A valine on a loop stood out in the binding site of the target, a NUDIX domain-containing protein from Microbulbifer: the starting design, a 74-residue minibinder of three helices, surrounded it with aromatic and aliphatic side chains. All structures and effects on binding described here were computed, and none was measured.

Target sequence: MSIENRLIDVVAAVVEISGRYLVCKRPMNKHHGGLWEFPGGKVEFGESFSEALERELREELELEVVSIGKTIFSSSEVGSRFRINFIGVSVSGKPVLNEHEDYSFCSLSTLKDLPLAPVDHEFVLHLEVSQ

Starting binder: DDDDDDDEELAEYFDDPEIFRRYKRWLRDWVAFHRVMKRLREAAGGGSAEIDRLFRRLRALLYRRHMRLKREAQ

Each round made replacements in the best design so far, called the reference.

## Round 1: Y63F

The binder's Tyr63, in helix 3, lay against the target's His121, Glu122 and Leu125. With Y63F in place, the target was predicted to be engaged better, and this variant became the reference. Phe63 kept those neighbours and reached the target's Pro118, suggesting that the patch suited a ring without a hydroxyl.

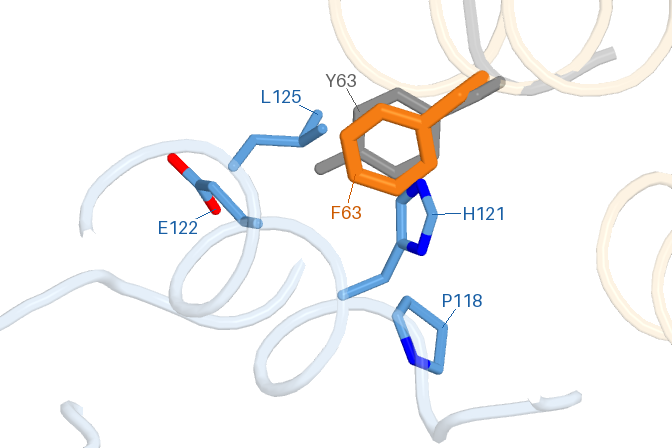
Y63F is shown with the old side chain gray, the new one orange, and target Pro118, His121, Glu122 and Leu125 blue. In every panel, a dashed line is a polar contact in that particular model; a bond that most other predictions lack is treated as absent in the text.

## Round 2: L27M

In binder helix 2, Leu27 touched the target's His32 and Pro118. Modelled binding under L27M was preserved, and the reference stayed. Methionine made the same contacts, apparently as an equivalent nonpolar filler.

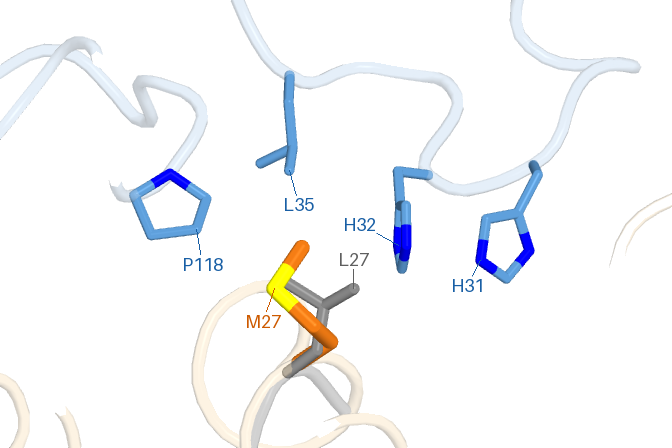
L27M is shown beside target His32 and Pro118.

## Round 3: D6E

Asp6, in binder helix 1, rested on the target's His31 and hydrogen-bonded to its backbone. D6E did essentially nothing to computed binding and was not kept. The longer glutamate found no lasting partner, so the original contact probably contributed little.

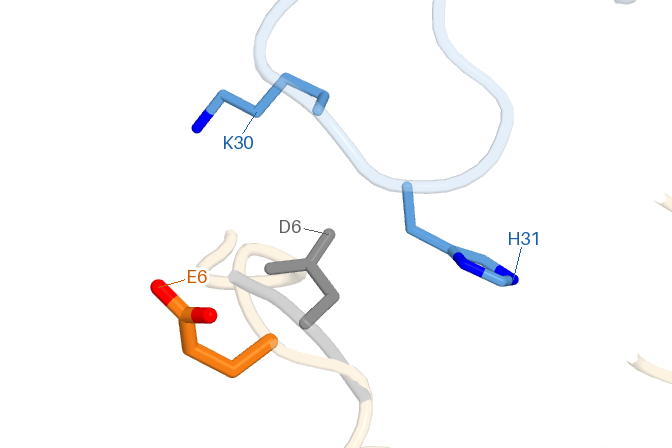
D6E is shown near target Lys30 and His31.

## Round 4: E12Y, Y23Q, L27F, K70R

The binder's Glu12 made a backbone hydrogen bond to target Arg81, while its Tyr23 met Glu77 and Val78, and its Leu27 met His32 and Pro118. Binder Lys70 bonded to target Ser75 and Ser76, lay on Val78 and paired with Glu122.

Once these replacements were in the sequence, predicted affinity was far lower, and the reference stood. The binder could not be placed reliably, leaving no contacts to explain the loss.

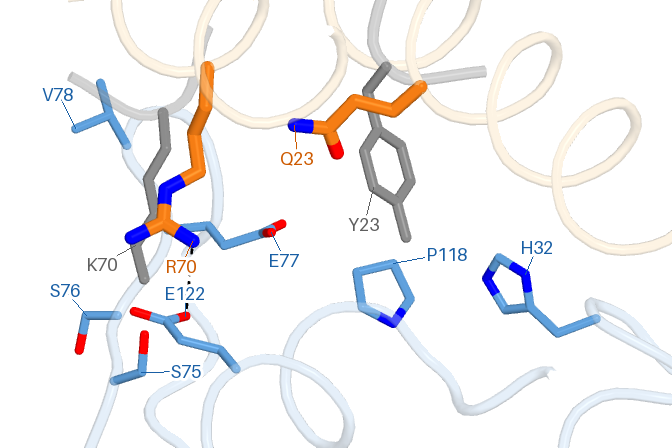
K70R and Y23Q are shown with target Ser75, Glu77, Val78 and Glu122.

## Round 5: L27M, L40A

This round changed binder Leu27, against target His32 and Pro118, along with Leu40, which had no stable target contact. The variant's computed affinity was maintained, and it was set aside. Met27 kept both partners and Ala40 had none, consistent with a conservative change at the interface and another outside it.

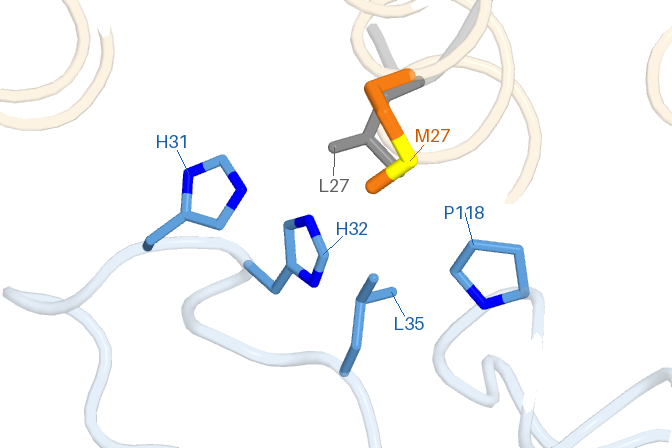
L27M is shown among target His31, His32, Leu35 and Pro118.

## Round 6: D15E, L27V, W30H, L69P

In the reference, the binder's Asp15 paired with target Arg81, its Leu27 touched His32 and Pro118, and its Leu69 touched Val78. Binder Trp30 lay against target Leu35 and His121 and hydrogen-bonded to the Leu116 backbone.

Adding these replacements was predicted to make binding much weaker, and they were dropped. No dependable complex emerged. Smaller side chains in helix 2 may have left gaps, and proline may have distorted helix 3, but the causes could not be separated.

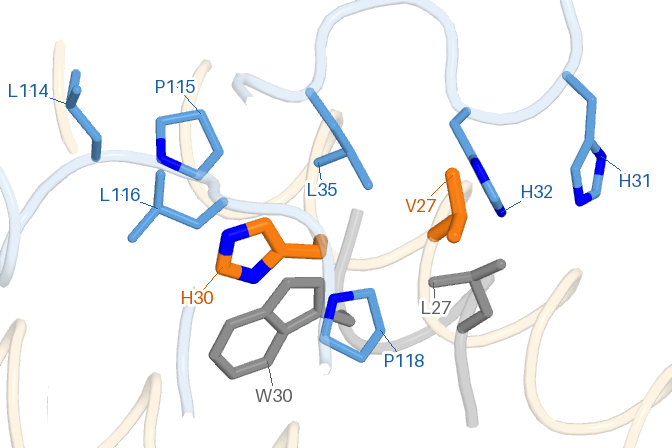
W30H and L27V are shown with target His32, Leu35, Leu116 and Pro118.

## Round 7: D5E, D6E, L27M, R59H

Binder Arg59, in helix 3, formed a salt bridge with target Asp113 and bonded to the Lys112 backbone. The binder's Asp5 had no regular partner, while its Asp6 met target His31 and its Leu27 met His32 and Pro118.

With these replacements, the modelled target was engaged about as well as by the reference, which was retained. Glu6 and Met27 still touched the same residues. His59 only grazed the target, but binder Phe55 settled against Asp113, perhaps offsetting the lost salt bridge.

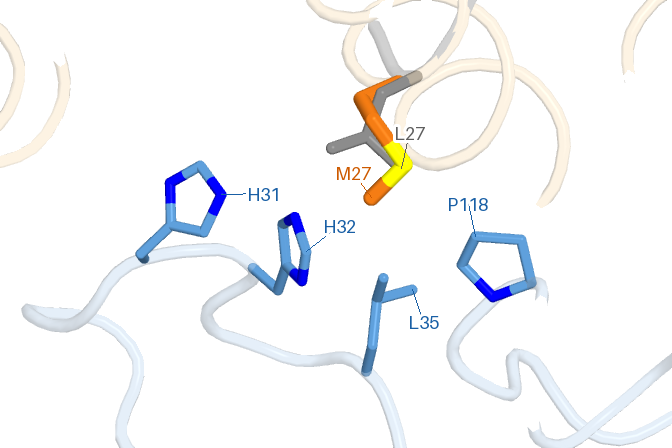
L27M is shown next to target His32, Leu35 and Pro118.

## Round 8: R59H, M67Q

Binder Arg59, the partner of target Lys112 and Asp113, was replaced together with Met67, which leaned on target Glu122. Predicted binding was preserved, leaving the reference unchanged. Gln67 hydrogen-bonded to Glu122, whereas His59 made only faint contact; small gains and losses may have cancelled.

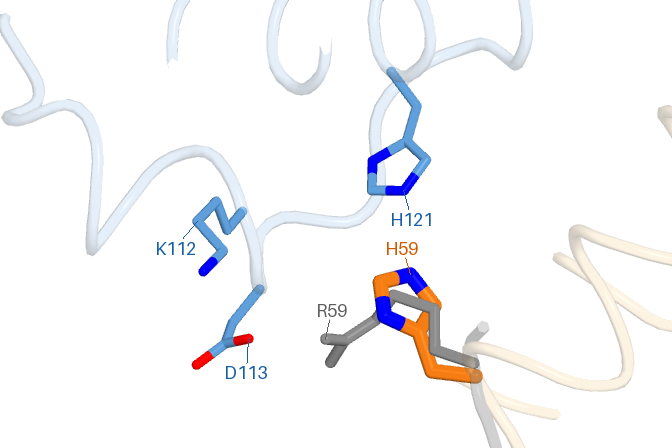
R59H is shown with target Lys112, Asp113 and His121.

## Round 9: W26F, L27M, R28K, M67Q

In binder helix 2, Trp26 and Leu27 covered target Pro118, and Arg28 made no persistent contact. Binder Met67 touched target Glu122. The variant improved computed binding and became the reference.

Phe26 and Met27 stayed on Pro118, binder Trp30 joined them, and Gln67 bonded to Glu122. The smaller ring may have allowed a closer fit around the proline. L27M and M67Q had appeared in neutral variants, but no replacement was isolated as the cause.

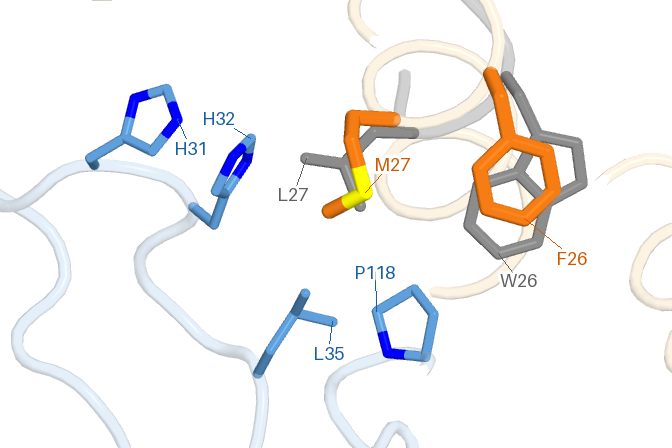
L27M and W26F are shown with target His32 and Pro118.

## Round 10: V31Y, F63H, L69E, K70E

Binder Val31 touched target Leu35, and binder Phe63 covered the target helix from Pro118 to Leu125. The binder's Leu69 and Lys70 flanked target Val78, the lysine also holding Ser75 and Glu122. Once the replacements were made, expected affinity was far lower, and none was kept.

Tyr31 added a bond to the backbone of target Gly33, but His63 retained only Glu122, Glu69 lost contact, and Glu70 lost both polar partners. Placing acids beside a nonpolar valine and a glutamate was probably costly, as was making the ring at 63 more polar.

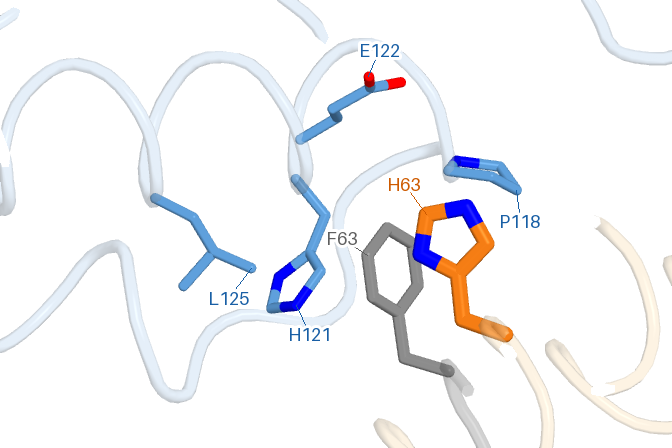
F63H is shown against target Pro118, His121, Glu122 and Leu125.

## Round 11: Y23W, R35A

In binder helix 2, Tyr23 hydrogen-bonded to target Glu77, and Arg35 brushed target Met28 and Gly33. The variant's predicted affinity was maintained, so the reference stayed. Trp23 kept the bond and also touched target His32 and Val78. Either aromatic hydrogen-bond donor seemed adequate.

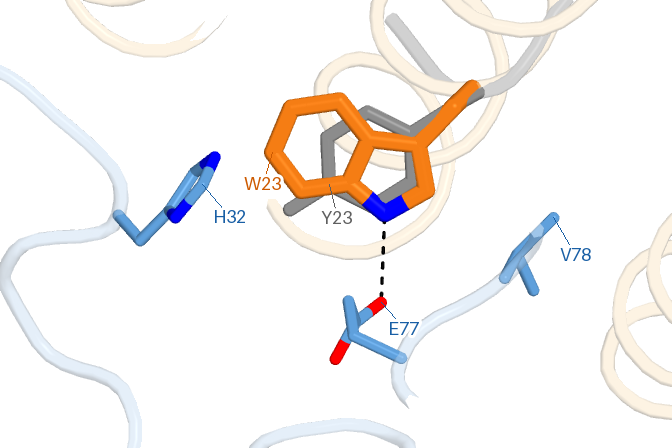
Y23W is shown with target His32, Glu77 and Val78.

## Round 12: F14W, R59H

Phe14, in the binder's first loop, lay on target Gly79 and Ser80, while binder Arg59 held target Lys112 and Asp113. Adding F14W and R59H was predicted to tighten binding, and both were carried forward.

Trp14 kept the packing and hydrogen-bonded to the backbone of target Val78, which a phenyl ring, lacking the indole NH, could not do. Binder Ile19 and Tyr23 also closed on Val78, and His59 met target His121. Since earlier variants containing R59H were neutral, tryptophan was the likelier contributor, though it was not tested alone.

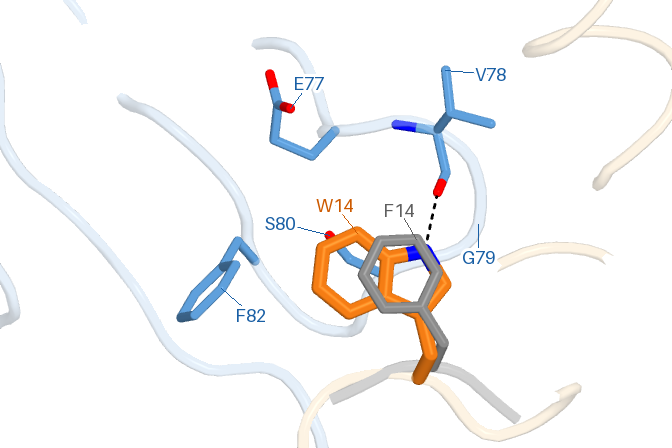
F14W is shown beside target Val78, Gly79 and Ser80.

## Round 13: H66Y

His66, in binder helix 3, sat between target Val78 and Pro118. With H66Y in place, the target was engaged equally well in the model, and histidine was retained. Tyr66 gained a hydrogen bond to target Glu77 while binder Gln67 lost its bond to Glu122, possibly an even trade.

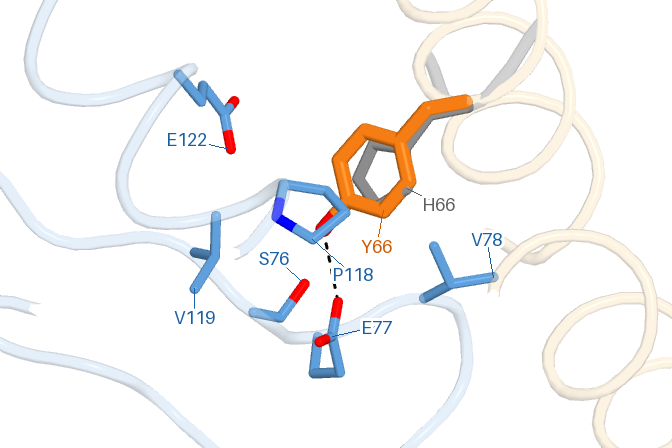
H66Y is shown with target Glu77, Val78 and Pro118.

## Round 14: D7E, L10M, F63V, K70P

Binder Asp7 and Leu10 both met target His31. The binder's Phe63 covered target His121, Glu122 and Leu125, and its Lys70 linked the target's Ser75, Ser76 and Val78 to Glu122. Computed binding under these replacements was severely impaired, and the reference stood.

Met10 still touched His31, but Glu7, Val63 and Pro70 had no lasting contacts. Valine was probably too short to reach, and proline removed the lysine's charge and may have disturbed the helix.

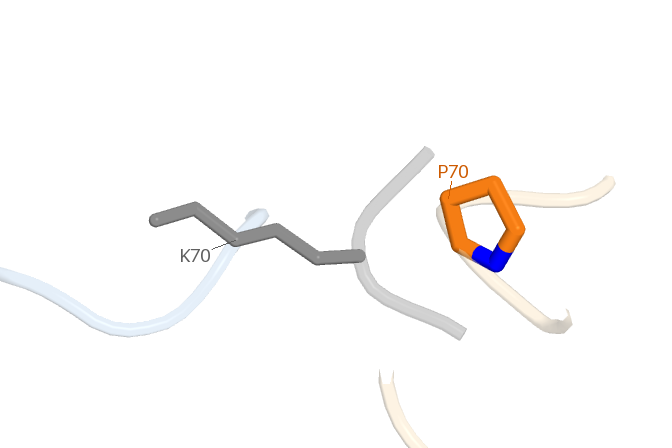
K70P is shown with the old binder laid onto the new pose and no target residue near enough to draw.

## Round 15: Y23R, H66W

Binder Tyr23 contacted target Glu77 and Val78, and binder His66 contacted Val78 and Pro118. The variant reduced predicted binding and was discarded.

Arg23 formed a salt bridge with Glu77, and Trp66 extended to target Val119 and Glu122. However, Val78 lost its hydrogen bond from binder Trp14 and its contact with Ile19. The larger side chains may have unsettled the fit around that loop.

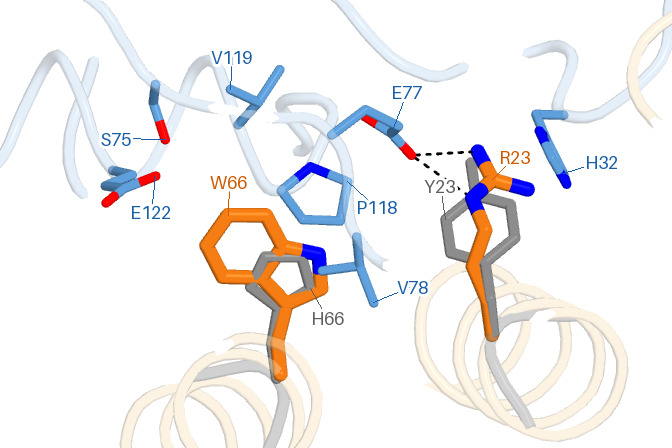
H66W and Y23R are shown with target Glu77, Val78, Pro118, Val119 and Glu122.

## Round 16: W14F, H59E

Binder Trp14 bonded to target Val78 and covered Gly79 and Ser80, while binder His59 touched target His121. Once W14F and H59E were in the sequence, modelled affinity was lower, and neither was kept.

The packing at both positions survived, but Phe14 could not make the hydrogen bond. Glu59 also brought negative charge toward the region of target Asp113. Either change could have contributed.

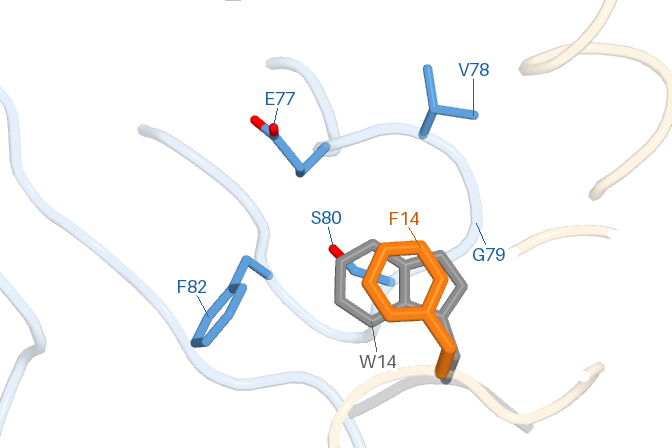
W14F is shown beside target Val78, Gly79 and Ser80.

## The resulting design

The best design came from round 12 and was predicted to bind far better than the start. It carried F14W, W26F, L27M, R28K, R59H, Y63F and M67Q.

Final binder: DDDDDDDEELAEYWDDPEIFRRYKRFMKDWVAFHRVMKRLREAAGGGSAEIDRLFRRLHALLFRRHQRLKREAQ

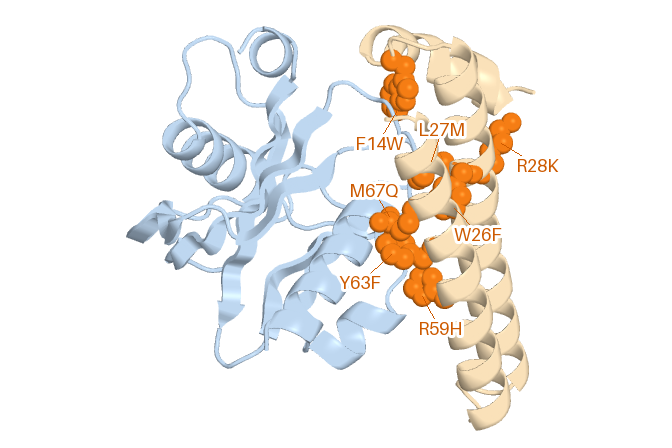
The final complex is shown with the target pale blue, the binder pale orange, and side chains differing from the start as orange spheres.

## What the predictions favored

Around the target's Val78 loop, the predictions favored aromatic hydrogen-bond donors: tryptophan at binder position 14, and tyrosine or tryptophan at 23. Binder Leu69 supplied nonpolar packing, histidine or tyrosine served at 66, and Lys70 tied the region to target Glu122. Binder Tyr13 contacted target Ile8, Lys42, Arg81 and Phe82, but was never varied.

Around target Pro118 and its helix, they favored a hydrophobic binder face made of Phe26, leucine or methionine at 27, Trp30 and Phe63. Only Y63F showed a gain on its own. The salt bridge from binder position 59 appeared dispensable.

The predictions disfavored variants with prolines in helix 3, acids at 69 and 70, smaller residues at 30 or 63, or a nonaromatic residue at 23, although each of these warnings came from replacements made in combination.